# Reading a tryptophan-centred site on a Photobacterium integrase

The most distinctive residue in this binding site is a tryptophan, a broad, flat aromatic side chain that can offer a binder a large greasy surface. Around it the site is mixed: arginines and lysines on the helices, a proline-rich loop, a tyrosine and a few aliphatic side chains. The target is a site-specific integrase from Photobacterium, and the sequence shown may be only one of its domains. Integrases of this kind cut and rejoin DNA at particular sequences.

Target sequence: MKSLTEKQIKTLMHSYTAKGGSQHRKKRYQGLLNMINEIFNEEKISDLDKIGKNQIIGYWRRHRAESEKTLNEKWSVLNVLFAKLNKPEPPRPNYRMTKYLVRKEKKRVAKQLK

Starting binder sequence: NSSEEDEEKKKLKKEINKLIDQVMDVLERLSYFMEDQGLMQRFARRFDRLLERFAELSSNPKATAKEFKKLRGEMKEFLEELKKEYKKESQ

In silico complex, binder last:
């Protein structure tokens, strides 16, 4: 991630990390930076305005094994950033379909069908 | 010949497993775009039935290659329907 872009995020998110003052918010903020950096690398973009629906869905799919709680926390922080950027609300992770598919794969492996 | 049929069934099971992987991938991708949750639920139920049939045939030593070929065809049809819906919804 370019240092200028990271400074932009820090400025936009200053009130998020300053208010509340908890380690919880600092950890969520660091997770946001990691998320944006991964999206930039995987999608080969370098501008926050280039992060659209498809890029975010790609992130959720790559992280589909993570817990619903963790993905929901990531979505919440991402939504704060998007609000500061005047962007539409990001698409949510799809827990139901992901859980369903994970369960079906486990059954297929357990029955030795694969 | 029983030996030739057993080898054909093994090949068909492998092909059906590849189709299942593709169906799962398209179902997940489609779920991010599909607003009609009733239709998504119908797709999941159809997938459940196909998976149950695959398990049933795979556990039955008397199951024929013809039965596995029929299932392969049904899974292919389902996959093509899902791809069509994904193309429509993701545009």
């Amino acid at each position: 991630m370019k240092s200028l872009t990271e400074k932009q995020i820090k400025t936009l998110m200053h009130s998020y990390t300053a208010k509340g003052g908890s380690q919880h918010r600092k950890k969520r903020y660091q997770g946001l930076l990691n998320m944006i950096n991964e999206i930039f690398n995987e999608e080969k973009i370098s501008d926050l305005d280039k992060i659209g629906k498809n890029q975010i869905i790609g992130y959720w799919r790559r992280h589909r094994a993570e817990s619903e709680k963790t993905l929901n926390e990531k979505w919440s922080v991402l939504n704060v950033l998007f609000a500061k950027l005047n962007k539409p609300e990001p698409p949510r992770p799809n827990y139901r379909m992901t859980k369903y598919l994970v369960r079906k794969e486990k059954k297929r492996v357990a029955k030795q069908l694969k | 010949n029983s030996s030739e049929e057993d080898e054909e069934k093994k090949k068909l099971k492998k092909e059906i497993n590849k189709l299942i992987d593709q169906v799962m991938d398209v179902l997940e991708r489609l779920s991010y775009f599909m607003e009609d949750q009733g239709l998504m639920q119908r797709f999941a139920r159809r997938f459940d039935r196909l998976l149950e049939r695959f398990a049933e045939l795979s556990s039955n030593p008397k199951a024929t290659a013809k039965e596995f070929k029929k299932l392969r065809g049904e899974m292919k049809e389902f996959l093509e329907e899902l791809k069509k819906e994904y193309k429509k919804e993701s545009q």

The tryptophan is W60. On the same helical face lie K53, N54, I57 and R61; the loop runs through P91, R92, P93 and N94; and further helical residues, from R96 to Q112, include Y100, L101, K104 and R108. The binder is a 91-residue minibinder that meets the target mainly with its helices 1 and 2. Every structure and outcome here was computed, not measured, so laboratory tests would be needed to confirm any of it.

## The R108 end and the middle of helix 1

The first candidate carried I20->G + A55->W. Its predicted affinity decreased greatly, and the working design stayed as it was. I20, on the binder's helix 1, had packed against the target's R108, while A55, on helix 2, only grazed K111 and L113. With both mutations the model could not settle on a reliable placement, so there were no new contacts to compare. Glycine loosens helices and tryptophan is far bulkier than alanine; either could have contributed, and the pair doesn't say which.

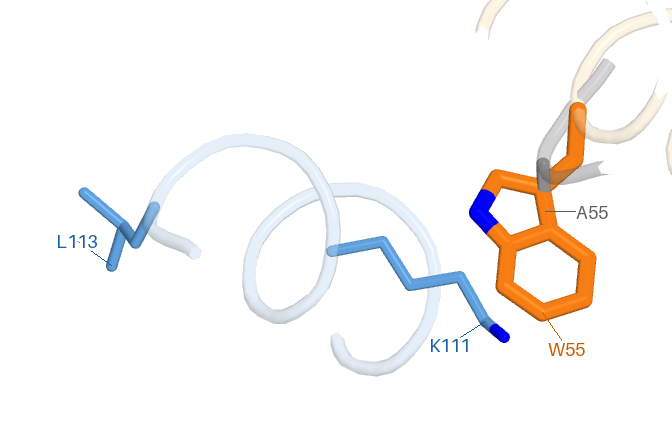
Close-up of A55->W, with the old side chain in gray, the new one in orange and the target's K111 and L113 in blue. Each close-up shows one of several predicted models, with close polar atoms joined by dashes; some don't hold up in repeat predictions, and the text doesn't count them.

Next came E28->P + F54->S. This was a much poorer predicted binder and was not kept. In helix 1, E28 had formed salt bridges with the target's R61 and R64, a hydrogen bond with T98 and packing contacts with R64 and L101. On helix 2, F54 had packed on L113. Again no dependable pose emerged. Proline tends to break helices, which probably hurt in the middle of helix 1, though the change at F54 can't be ruled out as a contributor.

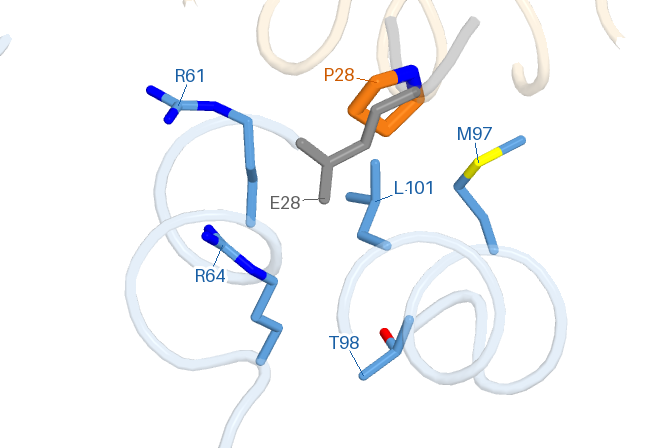
Close-up of E28->P, with the target's R61, R64, M97, T98 and L101 drawn.

The next candidate combined E28->F + F47->L. Predicted affinity increased, and both mutations were carried forward. F28 gave up the glutamate's salt bridges and its hydrogen bond to T98, but now packed on I57, W60, R61, T98 and L101. On helix 2, L47 still packed on Y100, as F47 had. The likely gain is an aromatic side chain set among greasy neighbors, including W60, although the two mutations were not separated. Nearby, M24 also picked up packing on K104.

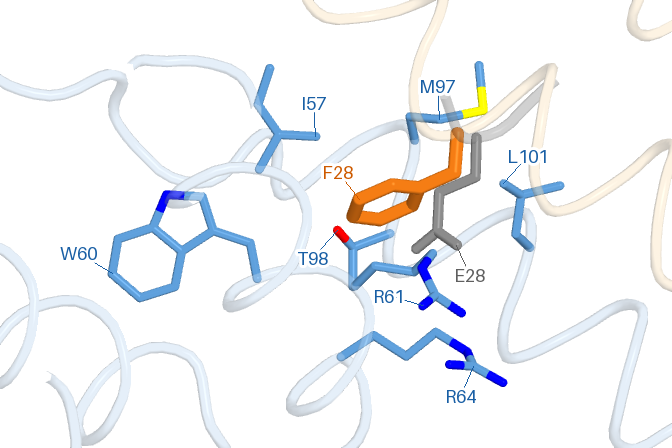
Close-up of E28->F, with the target's I57, W60, R61, R64, M97, T98 and L101 drawn.

## The N54 edge and the L101 surface

F33->Y was then tried alone, near the end of helix 1. It made a better predicted binder and joined the working design. F33 had packed on the target's K53 and I57; Y33 kept both contacts and added a hydrogen bond to N54. Because this was a single mutation, the improvement belongs to it, and the added hydroxyl is the natural explanation: the ring keeps its greasy contacts while N54 gains a polar partner.

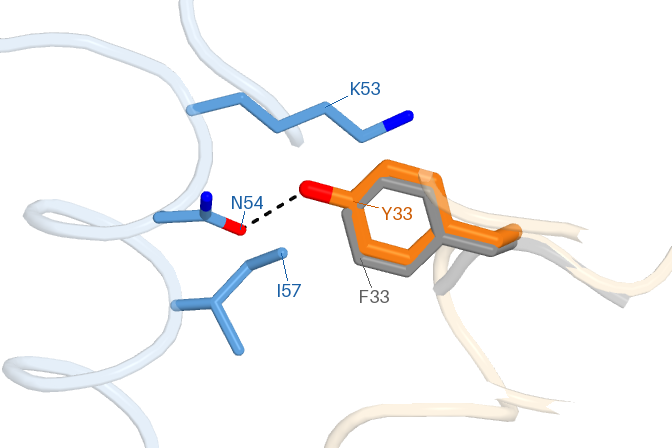
Close-up of F33->Y, with the target's K53, N54 and I57 drawn.

M24->Y + R46->Q followed. The pair was a poorer predicted binder, and the working design was left unchanged. M24, on helix 1, packed on the target's L101, K104 and E105, and Y24 packed on the same three residues. R46, on helix 2, had no steady contact with the target, and neither did Q46. The listed contacts therefore don't explain the drop.

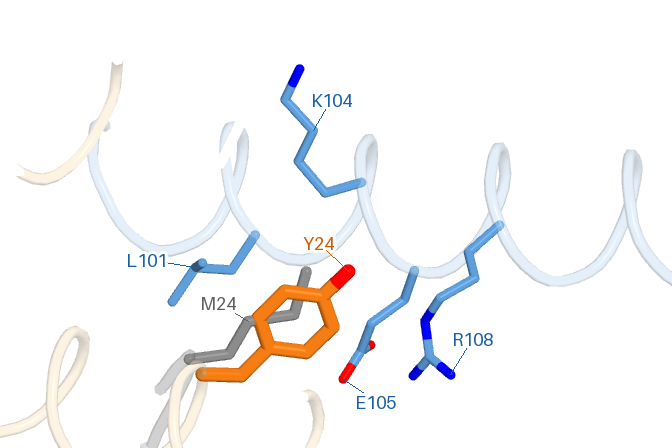
Close-up of M24->Y, with the target's L101, K104, E105 and R108 drawn.

Two neighbors on helix 1 changed in the next candidate, R29->K + Y33->L. Predicted affinity fell a long way, so neither was adopted. R29 had packed on the target's I57 despite sitting close to the like-charged R61; K29 made only faint contact with I57. L33 still packed on K53 and I57 but lost the hydrogen bond to N54. Other contacts shifted too: F28 no longer packed on I57, and S31 lost its hydrogen bond to N94, while Y32 gained one to T98. Leucine's lack of a polar group is a plausible part of the loss, but the lysine came with it.

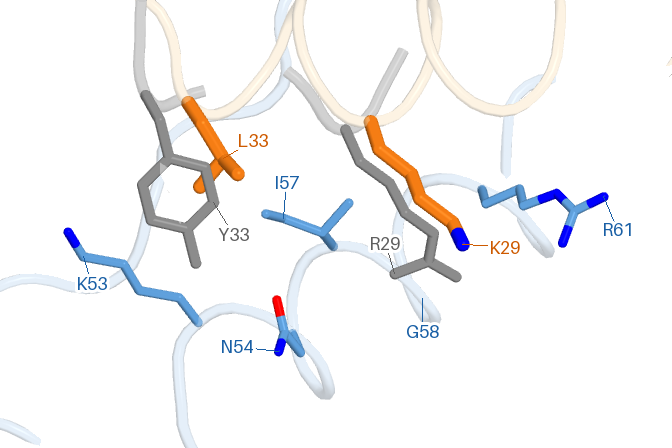
Close-up of R29->K and Y33->L, with the target's K53, N54, I57, G58 and R61 drawn.

## The charged stretch along K104 and R108

D21->K was tested by itself on helix 1. It proved a poorer predicted binder and was dropped. D21 had formed a salt bridge with the target's R108. K21 only brushed R108 and E105. The simplest reading is charge: lysine is positive, like R108, so an attraction was replaced by a likely repulsion, and the nearby E105 evidently did not make up for it.

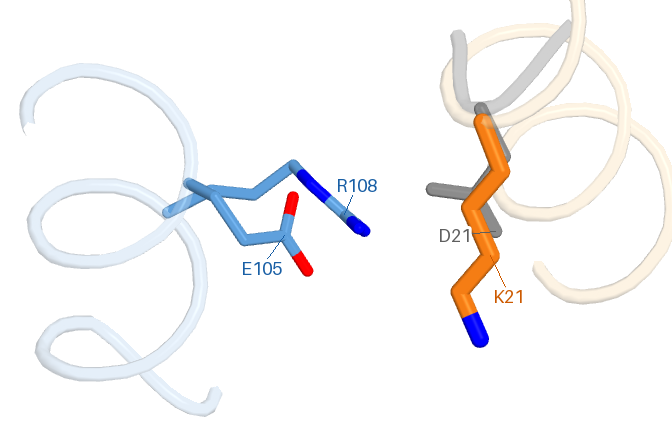
Close-up of D21->K, with the target's E105 and R108 drawn.

L27->S + L51->Q came next, one mutation on each of the two main helices. Predicted affinity decreased sharply, and the working design did not change. L27 had lightly touched the target's M97 and L101; S27 kept only a slight contact with M97. On helix 2, L51 had packed on K104, whereas Q51 made just weak contacts with K104 and R108. Both changes swapped a greasy side chain for a polar one, and lost packing probably mattered, but the blame can't be divided between them.

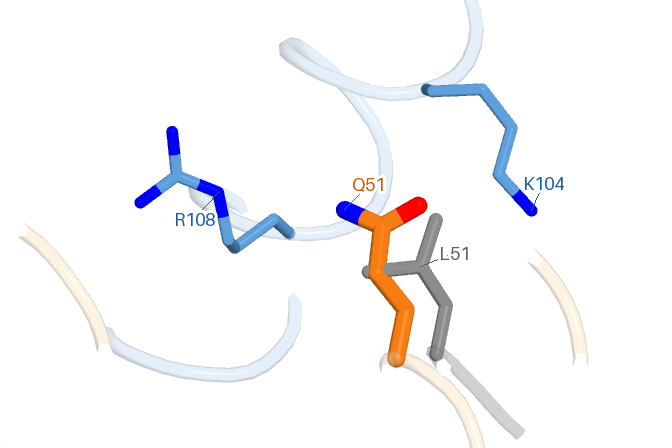
Close-up of L51->Q, with the target's K104 and R108 drawn.

## The proline-rich loop and its surroundings

The following candidate paired Y32->F + L47->Q. It was a far poorer predicted binder, and the working design stood. Y32, on helix 1, packed on the target's I57, W60, P91, P93 and N94, and its side chain made a hydrogen bond to the backbone of N94. F32 kept most of the packing but lost P93 and that hydrogen bond. On helix 2, Q47 gained a hydrogen bond to Y100, where L47 had made only light contact with Y100 and L101. The missing hydroxyl at position 32 is a likely cost, though this pair alone leaves the share of L47->Q open.

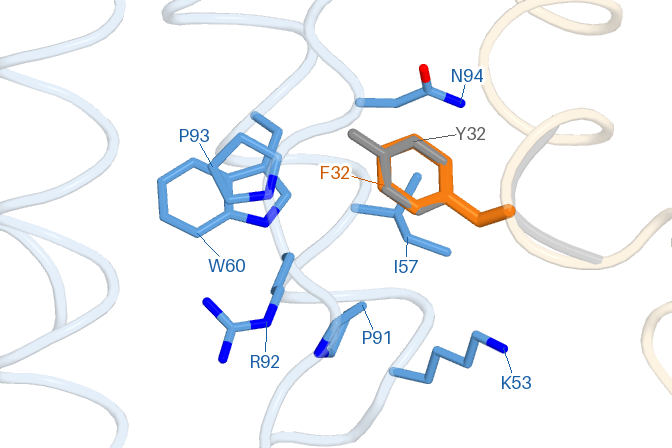
Close-up of Y32->F, with the target's K53, I57, W60, P91, R92, P93 and N94 drawn.

Position 32 changed again in Y32->L + M40->L. Predicted affinity dropped heavily, and neither mutation was retained. The model found no trustworthy pose, so the fate of Y32's contacts can't be read. M40, on helix 2, had made only a slight contact with M97. Leucine has neither tyrosine's ring nor its hydroxyl, which may be why the loop region suffered, but M40->L was present as well.

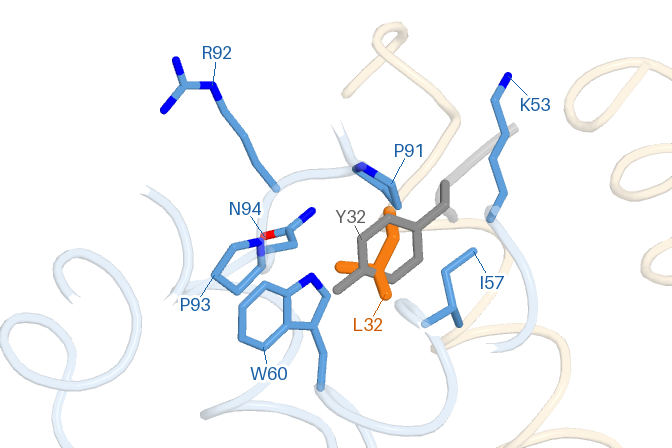
Close-up of Y32->L, with the target's K53, I57, W60, P91, R92, P93 and N94 drawn.

D25->Q + Y33->N altered two more helix 1 positions. The result was a much poorer predicted binder, and the design carried forward was unaffected. D25 had packed on the target's R61 and formed a salt bridge with it; Q25 held no steady contact. N33 barely reached K53 and I57 and lost the hydrogen bond to N54. Two more hydrogen bonds disappeared, from Y32's backbone to K53 and from the binder's Y86 to N54. Losing a negative charge beside R61 and an aromatic ring beside I57 would both be expected to hurt.

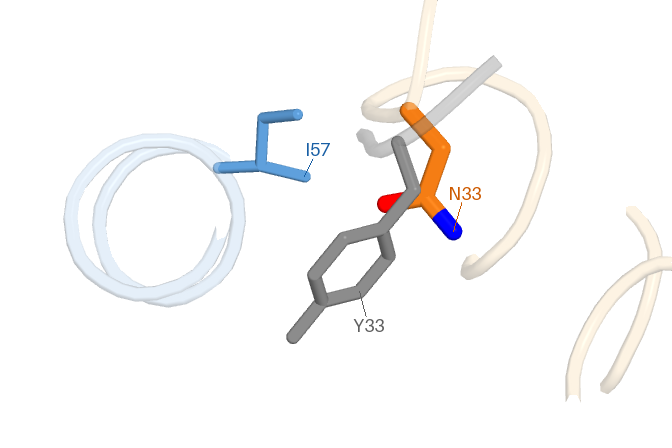
Close-up of Y33->N, with the old binder laid onto the new pose and the target's I57 drawn.

D21->N + D48->L removed an acid from each main helix. Predicted affinity decreased greatly, and both aspartates stayed. D21 had its salt bridge with R108, while D48, on helix 2, had bonded to and packed on the target's Y100 and formed a salt bridge with K104. No reliable pose was found for the double mutant. Taking away two negative charges that faced basic residues is a reasonable explanation, without showing which one mattered more.

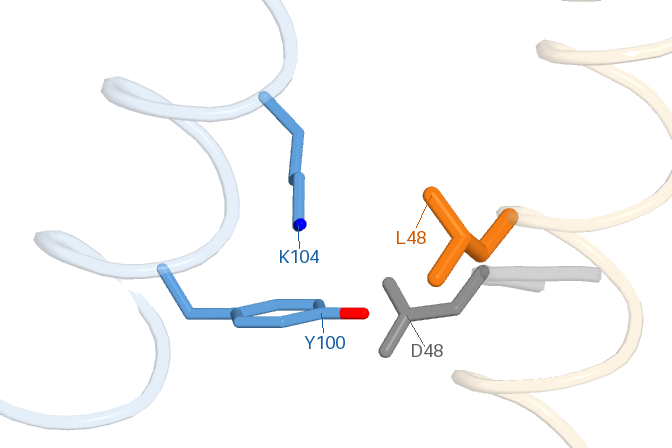
Close-up of D48->L, with the target's Y100 and K104 drawn.

Y32->F was then tried on its own. It was a far poorer predicted binder, and Y32 was kept. The contact changes matched those seen when it was paired with L47->Q: F32 retained packing on I57, W60, P91 and N94, and its backbone still bonded to K53, but packing on P93 and the side-chain hydrogen bond to the backbone of N94 were gone. Here the loss belongs to this mutation alone. Since phenylalanine differs from tyrosine only by the hydroxyl, that group appears to be important at the loop.

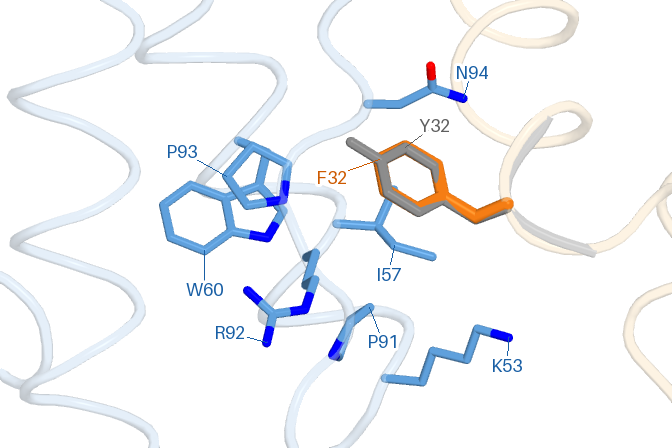
Close-up of Y32->F tested alone, with the target's K53, I57, W60, P91, R92, P93 and N94 drawn.

## Around R61, K111 and Y100

D25->E + F54->E came next. The pair was a better predicted binder, and both mutations entered the working design. E25 packed on the target's R61 and formed a salt bridge with it, just as D25 had. Position 54 had no steady target contact before or after. Keeping the negative charge beside R61 fits the chemistry there, but the contacts don't explain why the candidate improved, or which mutation was responsible.

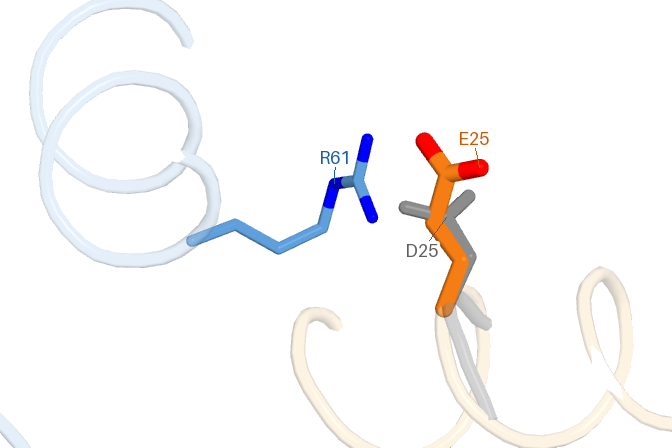
Close-up of D25->E, with the target's R61 drawn.

The next candidate was M24->Y + E25->D, the second change restoring the earlier aspartate. Predicted affinity decreased, and the working design kept M24 and E25. Y24 packed on L101 and E105 but no longer on K104, while D25 held both the packing and the salt bridge with R61. The lost K104 contact may have contributed, but the pair can't settle it.

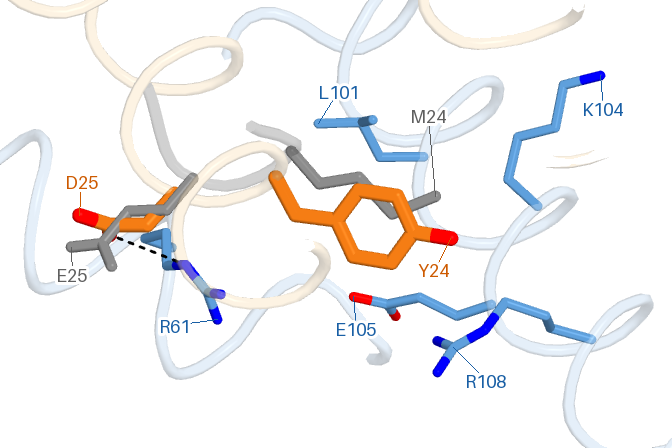
Close-up of M24->Y and E25->D, with the target's R61, L101, K104, E105 and R108 drawn.

E52->D + A55->G, both on helix 2, followed. Predicted affinity was essentially unchanged, and neither mutation was taken up. Position 52 had no steady target contact with either acid. A55 had only grazed K111, and G55 touched nothing consistently. So little contact was at stake that a flat result is unsurprising.

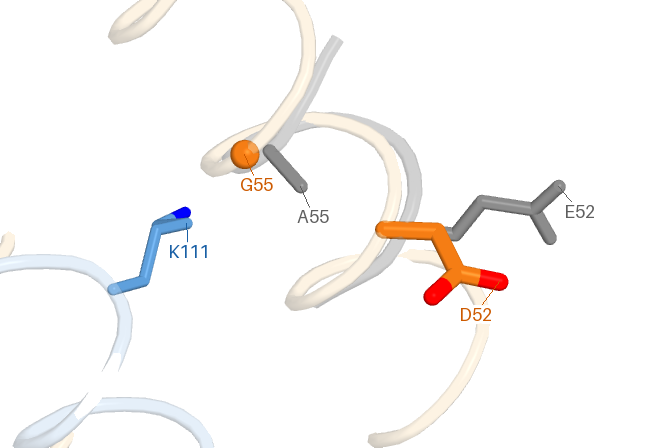
Close-up of E52->D and A55->G, with the target's K111 drawn.

E25->D returned alongside a new partner in E25->D + A44->K. This was a poorer predicted binder and was set aside. D25 kept the salt bridge with R61 but not the packing. On helix 2, K44 kept A44's backbone hydrogen bond to Y100 and its packing there, and added packing on M97. Meanwhile Y32 stopped packing on P93 and gained a hydrogen bond to the backbone of R92. The shorter acid's weaker hold on R61 may be part of the cost; the new contacts of K44 evidently did not compensate.

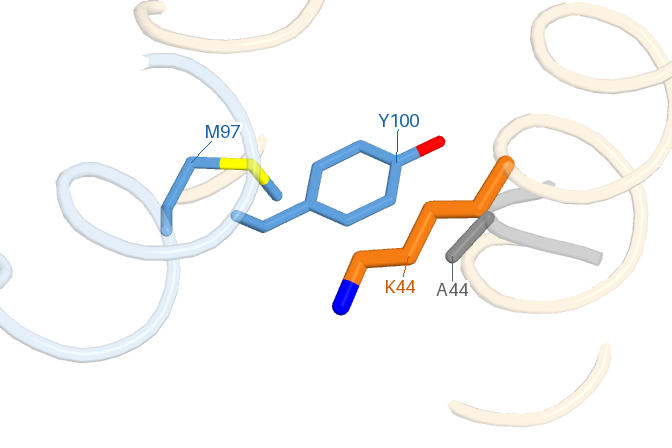
Close-up of A44->K, with the target's M97 and Y100 drawn.

Y33->T + A55->Q was also tried. Predicted affinity fell steeply, and the working design remained in place. T33 lost all steady contact with the target, including Y33's packing on K53 and I57 and its hydrogen bond to N54. Y32's backbone bond to K53 vanished too. On helix 2, Q55 gained packing on K111. Threonine is much smaller than tyrosine and has no ring, which probably explains much of the loss, though A55->Q was not tested apart from it.

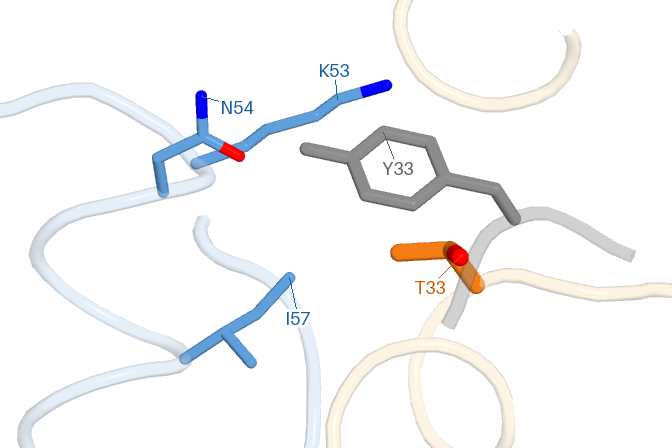
Close-up of Y33->T, with the target's K53, N54 and I57 drawn.

## The assembled interface

The best design overall carries D25->E + E28->F + F33->Y + F47->L + F54->E, and it is a far better predicted binder than the starting design.

Final binder sequence: NSSEEDEEKKKLKKEINKLIDQVMEVLFRLSYYMEDQGLMQRFARRLDRLLEREAELSSNPKATAKEFKKLRGEMKEFLEELKKEYKKESQ

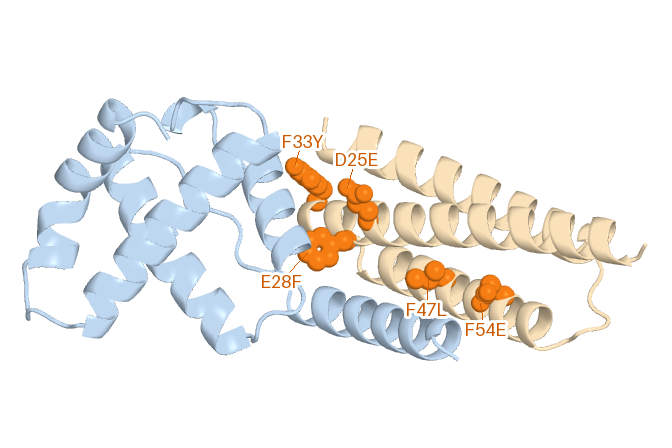
The whole final complex, with the target in pale blue, the binder in pale orange and the side chains that differ from the start as orange spheres.

## What this target wants from a binder

The predictions favor a helix 1 that presents aromatic side chains to W60 and its neighbors. Position 32 has the clearest requirement: a tyrosine, whose ring packs beside W60 and the loop and whose hydroxyl supports a bond to the backbone of N94. Phenylalanine alone was much worse. Position 33 also favors tyrosine, which beat phenylalanine directly; leucine, asparagine and threonine all appeared in much weaker pairs. Phenylalanine looks well suited to position 28, though it arrived together with F47->L, and proline there is best avoided.

The basic residues call for acids. Aspartate at position 21 suits R108, and lysine there was worse on its own. An acid at position 25 suits R61, with glutamate favored over aspartate only tentatively, since every comparison included a second mutation. Aspartate at position 48, facing Y100 and K104, is worth keeping, although its replacement was tested only alongside the loss of D21.

Greasy contacts should be preserved at positions 20, 24 and 51, with the caution that all were tested in pairs; tyrosine at 24 was in a losing pair twice. Leucine at 47 served well, and the separate effect of glutamine there remains unknown. A small alanine at 44 sits comfortably against Y100. Position 55, at the edge, tolerated glycine alongside E52->D, so it seems a poor place to look for large gains.